# Varying an antibody Fv against a YopX protein domain-containing protein

The starting design is an antibody Fv whose loops sit across a set of strands and adjoining turns on its target, a YopX protein domain-containing protein. All structures and binding effects described here are computed, not measured.

Target: MIPKFRAYINMHKKIVDVQEINYKHKEIVWENGRYLEVDFFKDIELLQSTELFDKNGTEIFEGDIVTAMSEGIKGTGVVKRRIDGYWFMYPAWKNGQSWKLAVNEQGDTDVEIIGNKFKDSHLLGEE

Starting design: VH: QVQLQQSGPRLVRPSQTLSLTCAISGDSISTSYILWSWIRQSPSRGLEWLGRTFYYDGFENEYAVSVKSRITVNPDTSRNQFTLQLNSVTPEDTALYYCARARLTRRSSNFDYWGQGTLVTVSS VL: QSALTQPASVSGSPGQSITISCTGTSSNIGGYYYVTWYQQHPDKAPKVLLYYDSRRPSGVSSRFSGSKSGNTASLTISGLQAEDQADYHCSSKLNPEEPVFGGGTKLTVL

Predicted starting complex, target first:
Amino acid sequence: MIPKFRAYINMHKKIVDVQEINYKHKEIVWENGRYLEVDFFKDIELLQSTELFDKNGTEIFEGDIVTAMSEGIKGTGVVKRRIDGYWFMYPAWKNGQSWKLAVNEQGDTDVEIIGNKFKDSHLLGEE
Amino acid sequence: QVQLQQSGPRLVRPSQTLSLTCAISGDSISTSYILWSWIRQSPSRGLEWLGRTFYYDGFENEYAVSVKSRITVNPDTSRNQFTLQLNSVTPEDTALYYCARARLTRRSSNFDYWGQGTLVTVSS
Amino acid sequence: QSALTQPASVSGSPGQSITISCTGTSSNIGGYYYVTWYQQHPDKAPKVLLYYDSRRPSGVSSRFSGSKSGNTASLTISGLQAEDQADYHCSSKLNPEEPVFGGGTKLTVL
């Protein structure tokens, strides 16, 4: 399976779909109107697809801000990959609970995407 | 693999129109983000970009200022080719003419495929 | 007159390193636009040697390297070989629409 990415472009302050990624030259290519744009890894942040979908059927990417309910408590966090390879909402441990992104019995996650960490950091509070 | 095959006359008299054709295989003239260019080379001027056609929601052209009043580049989607017409030629238009392909990127033009070249002599 | 200035010729012996310069302005090489280098053997079309100032396409030897300082780009060929004898062209842009070439440099391998 080949990983799928988006990228945050620091200069343009926007998230774009990655059309090409070149690891040797540390660069991506993305479409901007009639031009192809080339940006180097040092000037962007790559955001990997989790290959999971929120409750509305929207694909979840690294850096998304999501909400979920666990035992009647609403949590909000940034989607990150933990060292063991699973995708979590960060902060992952509110009062000791695990906030792993997991598929339910119907094949959907129980989270909702409400923004991303670059544009909507205010949704995480001022912690 | 992309290949560019040029054709056209090699001798043109002054004041006439120079016409060359570039046939494309392994790619489409309508591929988005691809520039299809004409470039010429002479001992006195080196490599000189003349103009291009490209497709982005329709075909658009751009021409070098030095020849803009005399040049036309025409795409032909049915034959997957493009042509150069350079009007009112003089002996100074004698050169080796190339067609070439590049991706349309803002910060550079990287001509990655070239035709074989056509030496065009303009003389009486 | 080309907007990008290259020496007309350079020479070197096998095994030596040589450098070919390409000088523009802060509006092109010294600013927003990248440099592409082309190698052209006699009776052949130019071939991309380096792009984006210093990047090598597949199949181009690591003996070829590129750099840029201020308004000047440099192509360096290390371990010079007889088959490196060719014309070398730099290229950049005058604006988003118009590519421009240097005058070219003839490299002779003695």
């Amino acid at each position: 399976m080949i990983p799928k990415f988006r990228a945050y472009i620091n200069m343009h302050k926007k998230i774009v779909d990655v059309q090409e990624i070149n690891y040797k030259h540390k660069e991506i290519v993305w479409e901007n109107g009639r031009y192809l744009e080339v940006d180097f890894f040092k000037d962007i942040e790559l955001l990997q697809s989790t290959e999971l979908f929120d409750k509305n059927g929207t694909e979840i990417f690294e850096g998304d801000i999501v909400t979920a309910m666990s035992e009647g408590i609403k949590g909000t966090g940034v989607v990150k990959r933990r060292i063991d390879g699973y995708w979590f909402m960060y902060p992952a441990w509110k009062n000791g609970q695990s906030w792993k992104l997991a598929v339910n019995e119907q094949g959907d996650t129980d989270v909702e995407i409400i923004g991303n960490k670059f544009k909507d950091s205010h949704l995480l509070g001022e912690e | 693999q992309v290949q560019l095959q040029q054709s056209g006359p090699r001798l043109v008299r002054p004041s006439q129109t120079l016409s060359l054709t570039c046939a494309i295989s392994g790619d489409s003239i309508s591929t988005s983000y691809i520039l299809w260019s004409w470039i010429r080379q002479s001992p006195s001027r080196g490599l000189e970009w003349l103009g291009r056609t490209f497709y982005y929601d329709g075909f658009e052209n751009e021409y070098a200022v030095s020849v803009k009043s005399r040049i036309t580049v025409n795409p032909d989607t049915s034959r997957n080719q493009f042509t150069l017409q350079l009007n009112s030629v003089t002996p100074e238009d004698t050169a080796l003419y190339y067609c070439a392909r590049a991706r349309l990127t803002r910060r550079s033009s990287n001509f990655d495929y070239w035709g074989q070249g056509t030496l065009v002599t303009v003389s009486s | 007159q080309s907007a990008l200035t290259q020496p007309a010729s350079v020479s070197g012996s096998p095994g030596q390193s040589i450098t070919i310069s390409c000088t523009g302005t802060s509006s092109n090489i010294g600013g927003y636009y990248y440099v592409t280098w082309y190698q052209q053997h006699p009776d052949k079309a130019p071939k991309v040697l380096l792009y984006y100032d210093s990047r090598r396409p597949s199949g181009v030897s690591s003996r070829f390297s590129g750099s840029k300082s201020g308004n000047t780009a440099s192509l360096t060929i290390s371990g010079l070989q007889a088959e490196d004898q060719a014309d070398y062209h730099c290229s950049s842009k005058l604006n988003p629409e118009e590519p421009v070439f240097g005058g070219g440099t003839k490299l002779t391998v003695l």

Antibody residues carry H: or L: for the heavy or light chain and are numbered sequentially along each. Residues without a prefix, including H25 and L36, belong to the target.

CDR-H3 lies along the strand around L36, where H:L104 makes a backbone hydrogen bond, while H:R103 and H:R106 form salt bridges with E20 and E37. CDR-H1 and CDR-H2 surround the turn at G33 and R34. The light chain covers H25, E27, V38 and F40, and its CDR-L3 reaches R34 and Y35.

Each round is compared with the parent, the best design so far.

## Round 1: H:Y33V

With H:Y33V in CDR-H1, computed binding goes down, and the parent stays. The tyrosine rests against E31, R34, Y35 and L36, hydrogen bonding to E31 and the G33 backbone. The variant cannot be placed reliably, so its contacts are unknown, but a short, nonpolar valine probably cannot replace those bonds.

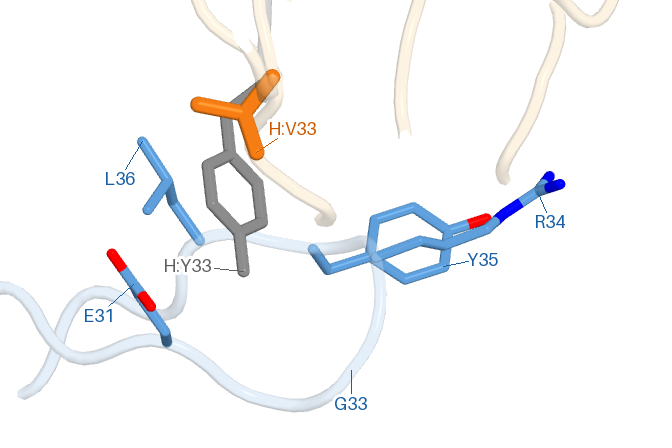
H:Y33V overlaid on the parent's pose, with the old side chain gray, the new one orange, and target residues E31, G33, R34, Y35 and L36 blue. Only one of the repeated predictions is pictured each time, with dashes for its possible hydrogen bonds; the discussion ignores those that don't recur across predictions.

## Round 2: H:T105I

With H:T105I in CDR-H3, computed binding goes up sharply, making this variant the parent. Threonine touches L36, whereas isoleucine reaches V38, and nearby H:R106 gains a backbone hydrogen bond with L36. A better hydrophobic fit to the strand likely outweighs the hydrogen bonds lost at H:Y56 and L:R56.

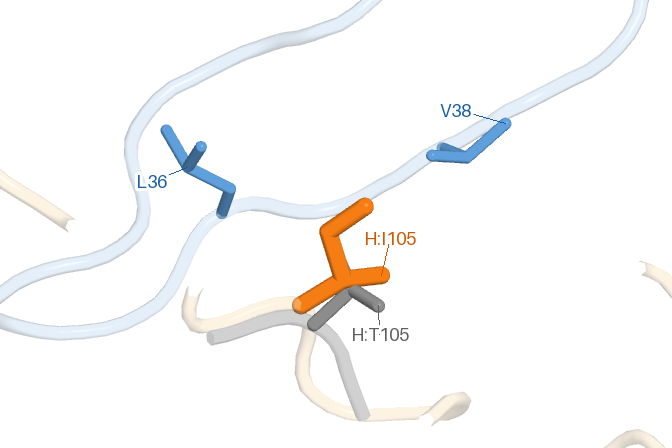
H:T105I beside target residues L36 and V38.

## Round 3: H:Y33M and H:I105M

When H:Y33M and H:I105M come together, computed binding goes down, and neither is kept. H:M33 retains the tyrosine's neighbours but not its hydrogen bonds. H:M105 spreads over L36, E37 and V38. The cost may lie in the missing polar bonds, methionine's flexibility, or both.

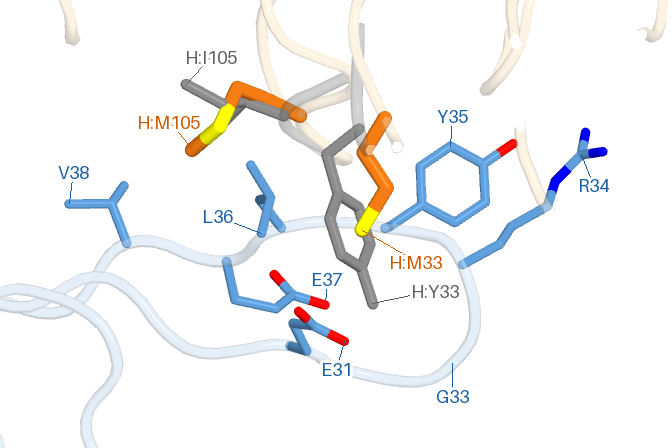
H:Y33M and H:I105M with target residues E31 and G33 through V38.

## Round 4: H:Y33R and L:R55A

Pairing H:Y33R with L:R55A in CDR-L2 leaves computed binding about the same, so the parent stands. H:R33 forms a salt bridge with E31 and hydrogen bonds to the G33 and R34 backbone. L:A55 still touches H25 but gives up the hydrogen bond to it and the salt bridge with E27. A gain may offset a loss, or both substitutions may be nearly neutral.

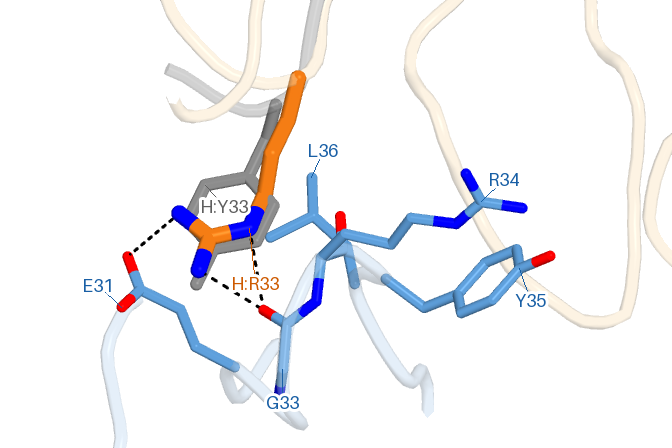
H:Y33R among target residues E31, G33, R34, Y35 and L36.

## Round 5: H:F54E and H:I105W

H:F54E in CDR-H2 joins H:I105W, and computed binding goes down. Glutamate turns a glancing contact with R34 into a salt bridge, and tryptophan extends beyond V38 to V29, L36 and E37. Meanwhile, L:R55 loses hold of H25. The bulky ring may shift how the Fv sits, though the glutamate could also be responsible. Both are dropped.

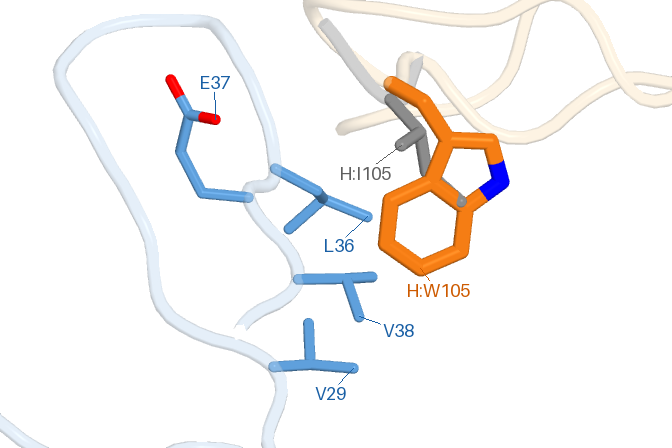
H:I105W with target residues V29, L36, E37 and V38.

## Round 6: H:R103L and H:R106M

After H:R103L and H:R106M in CDR-H3, computed binding goes down, and the arginines stay. H:L103 has no lasting target contact. H:M106 preserves the backbone bond with L36 and still lies against Y35 and E37. The salt bridges to E20 and E37 are gone, however, suggesting that charge pairing matters at one or both sites.

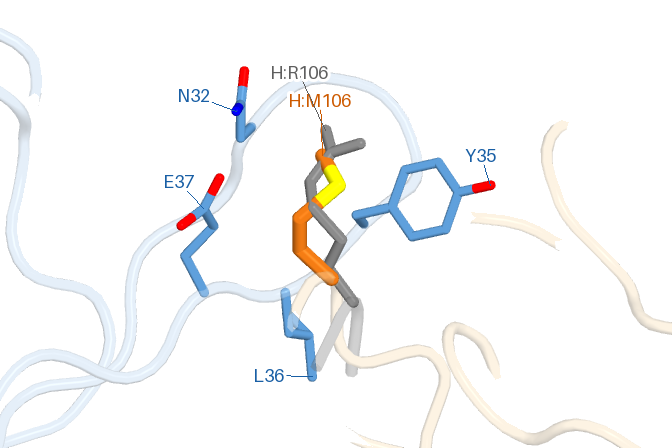
H:R106M with target residues N32, Y35, L36 and E37.

## Round 7: H:L35Q and L:Y32D

With H:L35Q in CDR-H1 and L:Y32D in CDR-L1, computed binding goes up, and both enter the parent. Neither H:L35 nor H:Q35 steadily touches the target, and L:D32 merely trades a faint contact with E37 for one with M11. Target Y35 now hydrogen bonds to framework residue H:E62 instead of L:E97. These contacts do not clearly explain the gain.

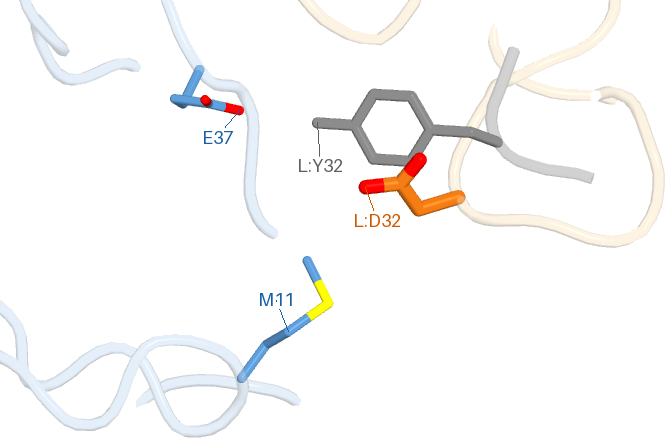
L:Y32D with target residues M11 and E37.

## Round 8: H:Y33F and H:I105T

Combining H:Y33F with H:I105T sends computed binding down, leaving the parent in place. Phenylalanine covers the same surface as tyrosine but lacks the hydroxyl that bonds to the G33 backbone. Threonine keeps the L36 contact that isoleucine makes in this parent, but loses V38. Given round 2, that reversal alone could explain the drop.

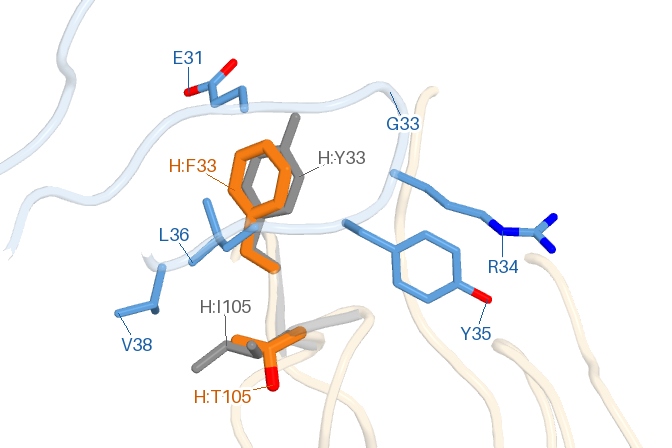
H:Y33F and H:I105T with target residues E31, G33 through L36, and V38.

## Round 9: H:F54H and H:L104K

H:F54H and the CDR-H3 substitution H:L104K leave computed binding essentially level, and neither is adopted. Histidine only grazes R34, where phenylalanine rests against it. Lysine keeps leucine's contact with Y35 and backbone bond with L36, plausibly because its long hydrocarbon stem can serve a similar role.

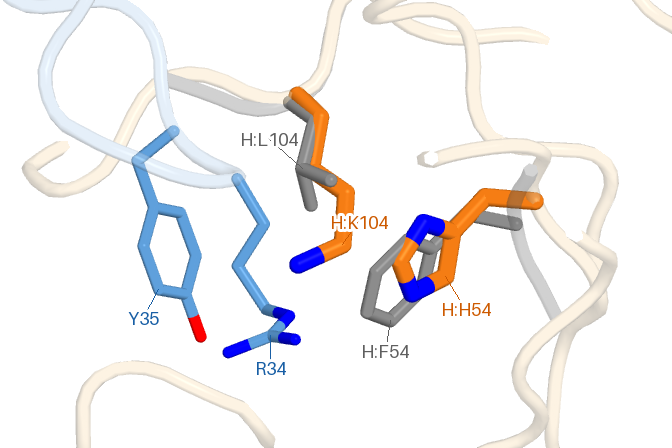
H:L104K and H:F54H near target residues R34 and Y35.

## Round 10: H:Y56E and L:E97W

With H:Y56E in CDR-H2 and L:E97W in CDR-L3, computed binding goes down. H:E56 gains a salt bridge with R34 but loses tyrosine's contact with G33. L:W97 only brushes Y35, against which the glutamate lies, and H:E62 loses its hydrogen bond to Y35. Added charge pairing apparently fails to offset a looser fit, and the parent is retained.

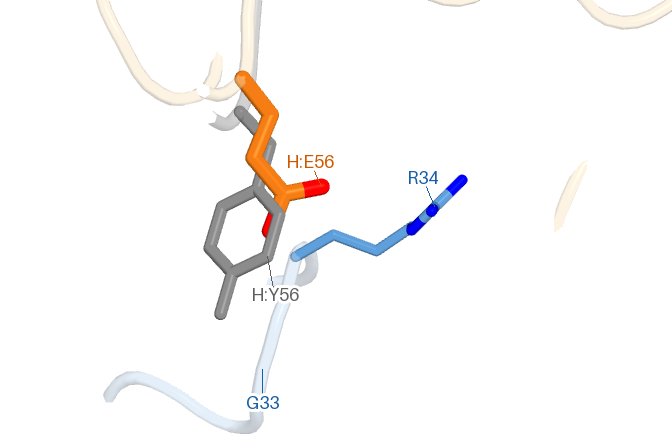
H:Y56E beside target residues G33 and R34.

## Round 11: L:Y52L

L:Y52L in CDR-L2 makes little difference to computed binding, so the tyrosine stays. Its ring lies against V38, whereas leucine only skims V38 and E27. The ring's contact seems dispensable, or is balanced by new ones between L:R55 and F40 and between L:P96 and Y35.

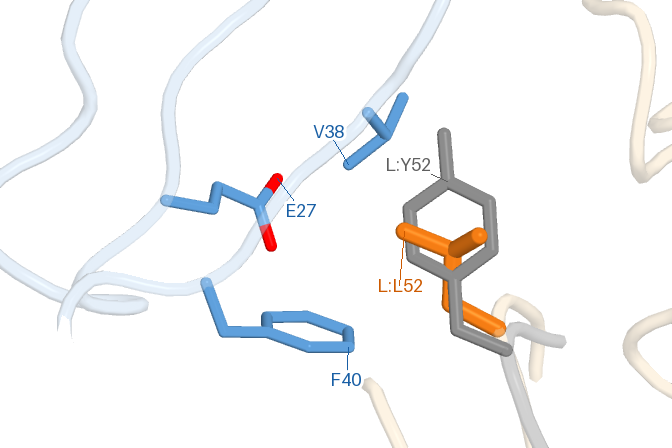
L:Y52L with target residues E27, V38 and F40.

## Round 12: H:R103N and L:Y52R

When H:R103N accompanies L:Y52R, computed binding goes down, and the pair is set aside. L:R52 keeps the V38 contact, reaches F40 and forms a salt bridge with E27. The shorter, neutral H:N103 loses the bridge to E20. That loss, shared with round 6, is a likely cause, although neither round isolates it.

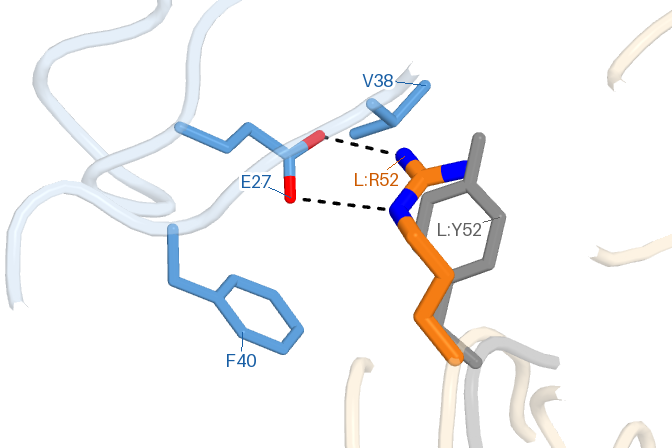
L:Y52R with target residues E27, V38 and F40.

## Round 13: H:L104M and L:Y34W

H:L104M joins L:Y34W in CDR-L1, and computed binding goes up, giving a new parent. Methionine preserves leucine's contacts with Y35 and the L36 backbone. Tryptophan covers V38 as well as the F40 that tyrosine touches. Elsewhere, the L:P96 backbone bonds to Y35, and H:E62 pairs with R34. Broader hydrophobic cover may help, but the credit belongs to the pair.

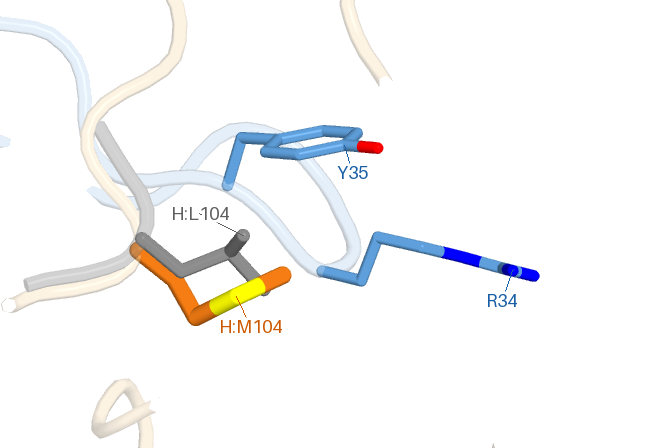
H:L104M beside target residues R34 and Y35.

## Round 14: H:Y56H

With H:Y56H, computed binding holds about steady, and the parent is unchanged. Tyrosine leans on G33 and R34, while histidine keeps the R34 contact and hydrogen bonds to the G33 backbone. The two ways of meeting this turn appear comparable.

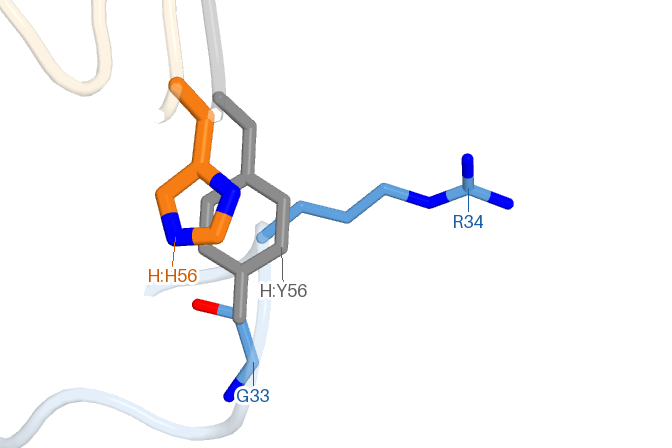
H:Y56H with target residues G33 and R34.

## Round 15: H:Y33Q and L:R55Q

Together, H:Y33Q and L:R55Q leave computed binding much as it is, and neither carries forward. H:Q33 loses contact with Y35 but keeps the G33 backbone bond, suggesting that a long hydrogen bond donor can stand in for tyrosine. L:Q55 exchanges the E27 salt bridge for a hydrogen bond to H25.

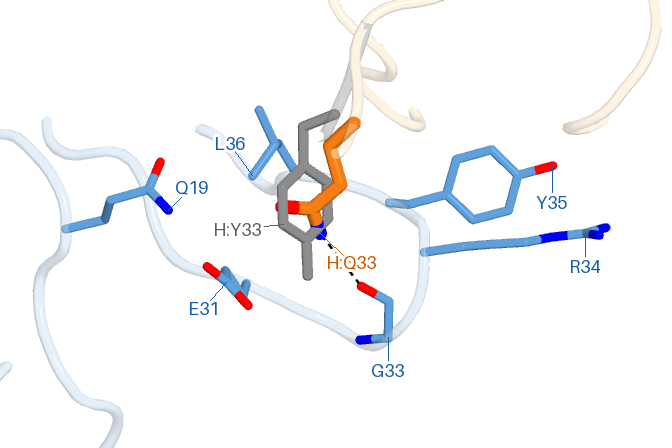
H:Y33Q among target residues Q19, E31 and G33 through L36.

## Round 16: H:Y56N

After H:Y56N, computed binding is about the same, so the parent remains. The smaller asparagine touches R34 but no longer G33, and H:Y33 regains a hydrogen bond to E31. An aromatic ring seems unnecessary at H:56.

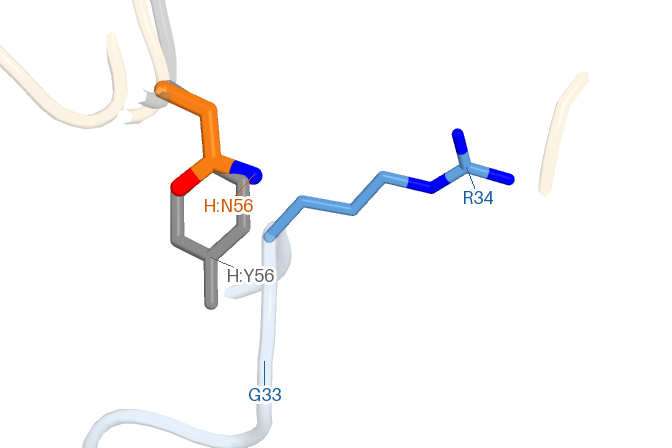
H:Y56N next to target residues G33 and R34.

## Round 17: H:Y56W

H:Y56W brings no clear change in computed binding and is not kept. Tryptophan lies against G33 and R34 as tyrosine does, while hydrogen bonds appear from H:Y33 to E31 and from H:R52 to Y35. The site apparently has room for a larger ring without rewarding it.

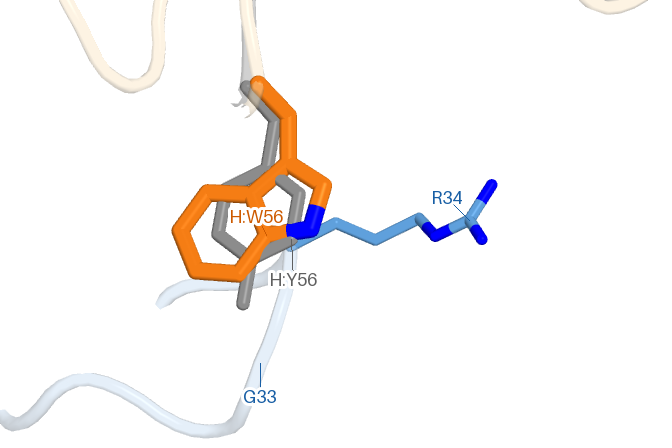
H:Y56W alongside target residues G33 and R34.

## The final design

The best design is the parent from round 13, carrying H:L35Q, H:L104M, H:T105I, L:Y32D and L:Y34W. Its computed binding is far above that of the start, and its interface is predicted with confidence.

Final design: VH: QVQLQQSGPRLVRPSQTLSLTCAISGDSISTSYIQWSWIRQSPSRGLEWLGRTFYYDGFENEYAVSVKSRITVNPDTSRNQFTLQLNSVTPEDTALYYCARARMIRRSSNFDYWGQGTLVTVSS VL: QSALTQPASVSGSPGQSITISCTGTSSNIGGDYWVTWYQQHPDKAPKVLLYYDSRRPSGVSSRFSGSKSGNTASLTISGLQAEDQADYHCSSKLNPEEPVFGGGTKLTVL

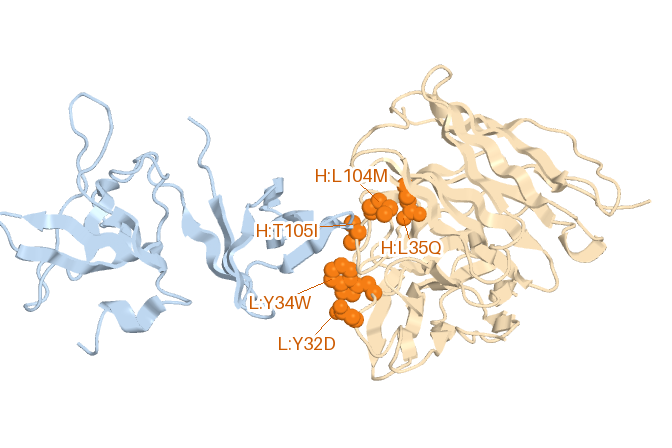
The final complex, with the target pale blue, the binder pale orange, and side chains that differ from the start as orange spheres.

## What this target wants from a binder

The predictions favor a CDR-H3 that pairs its backbone with L36 and sets a branched hydrophobic side chain against V38. Isoleucine at H:105 is the clearest single gain. Arginines at H:103 and H:106 flank it, matching E20 and E37. At H:33, the favored side chains can hydrogen bond to the G33 backbone, as tyrosine, arginine and glutamine do.

Methionine at H:104 against Y35 and tryptophan at L:34 over V38 and F40 are favored as a pair. So are H:Q35 and L:D32, for unclear reasons. There is latitude at H:56, which accepts histidine, asparagine or tryptophan, and at L:52, which accepts leucine. L:55 also varies without net cost when H:33 changes with it.

The predictions argue against valine at H:33 and threonine at H:105. On the weaker evidence of paired substitutions, they also discourage other nonpolar residues at H:33, methionine or tryptophan at H:105, loss of the flanking arginines, tryptophan at L:97, and glutamate at H:54 or H:56, even though it forms a salt bridge with R34.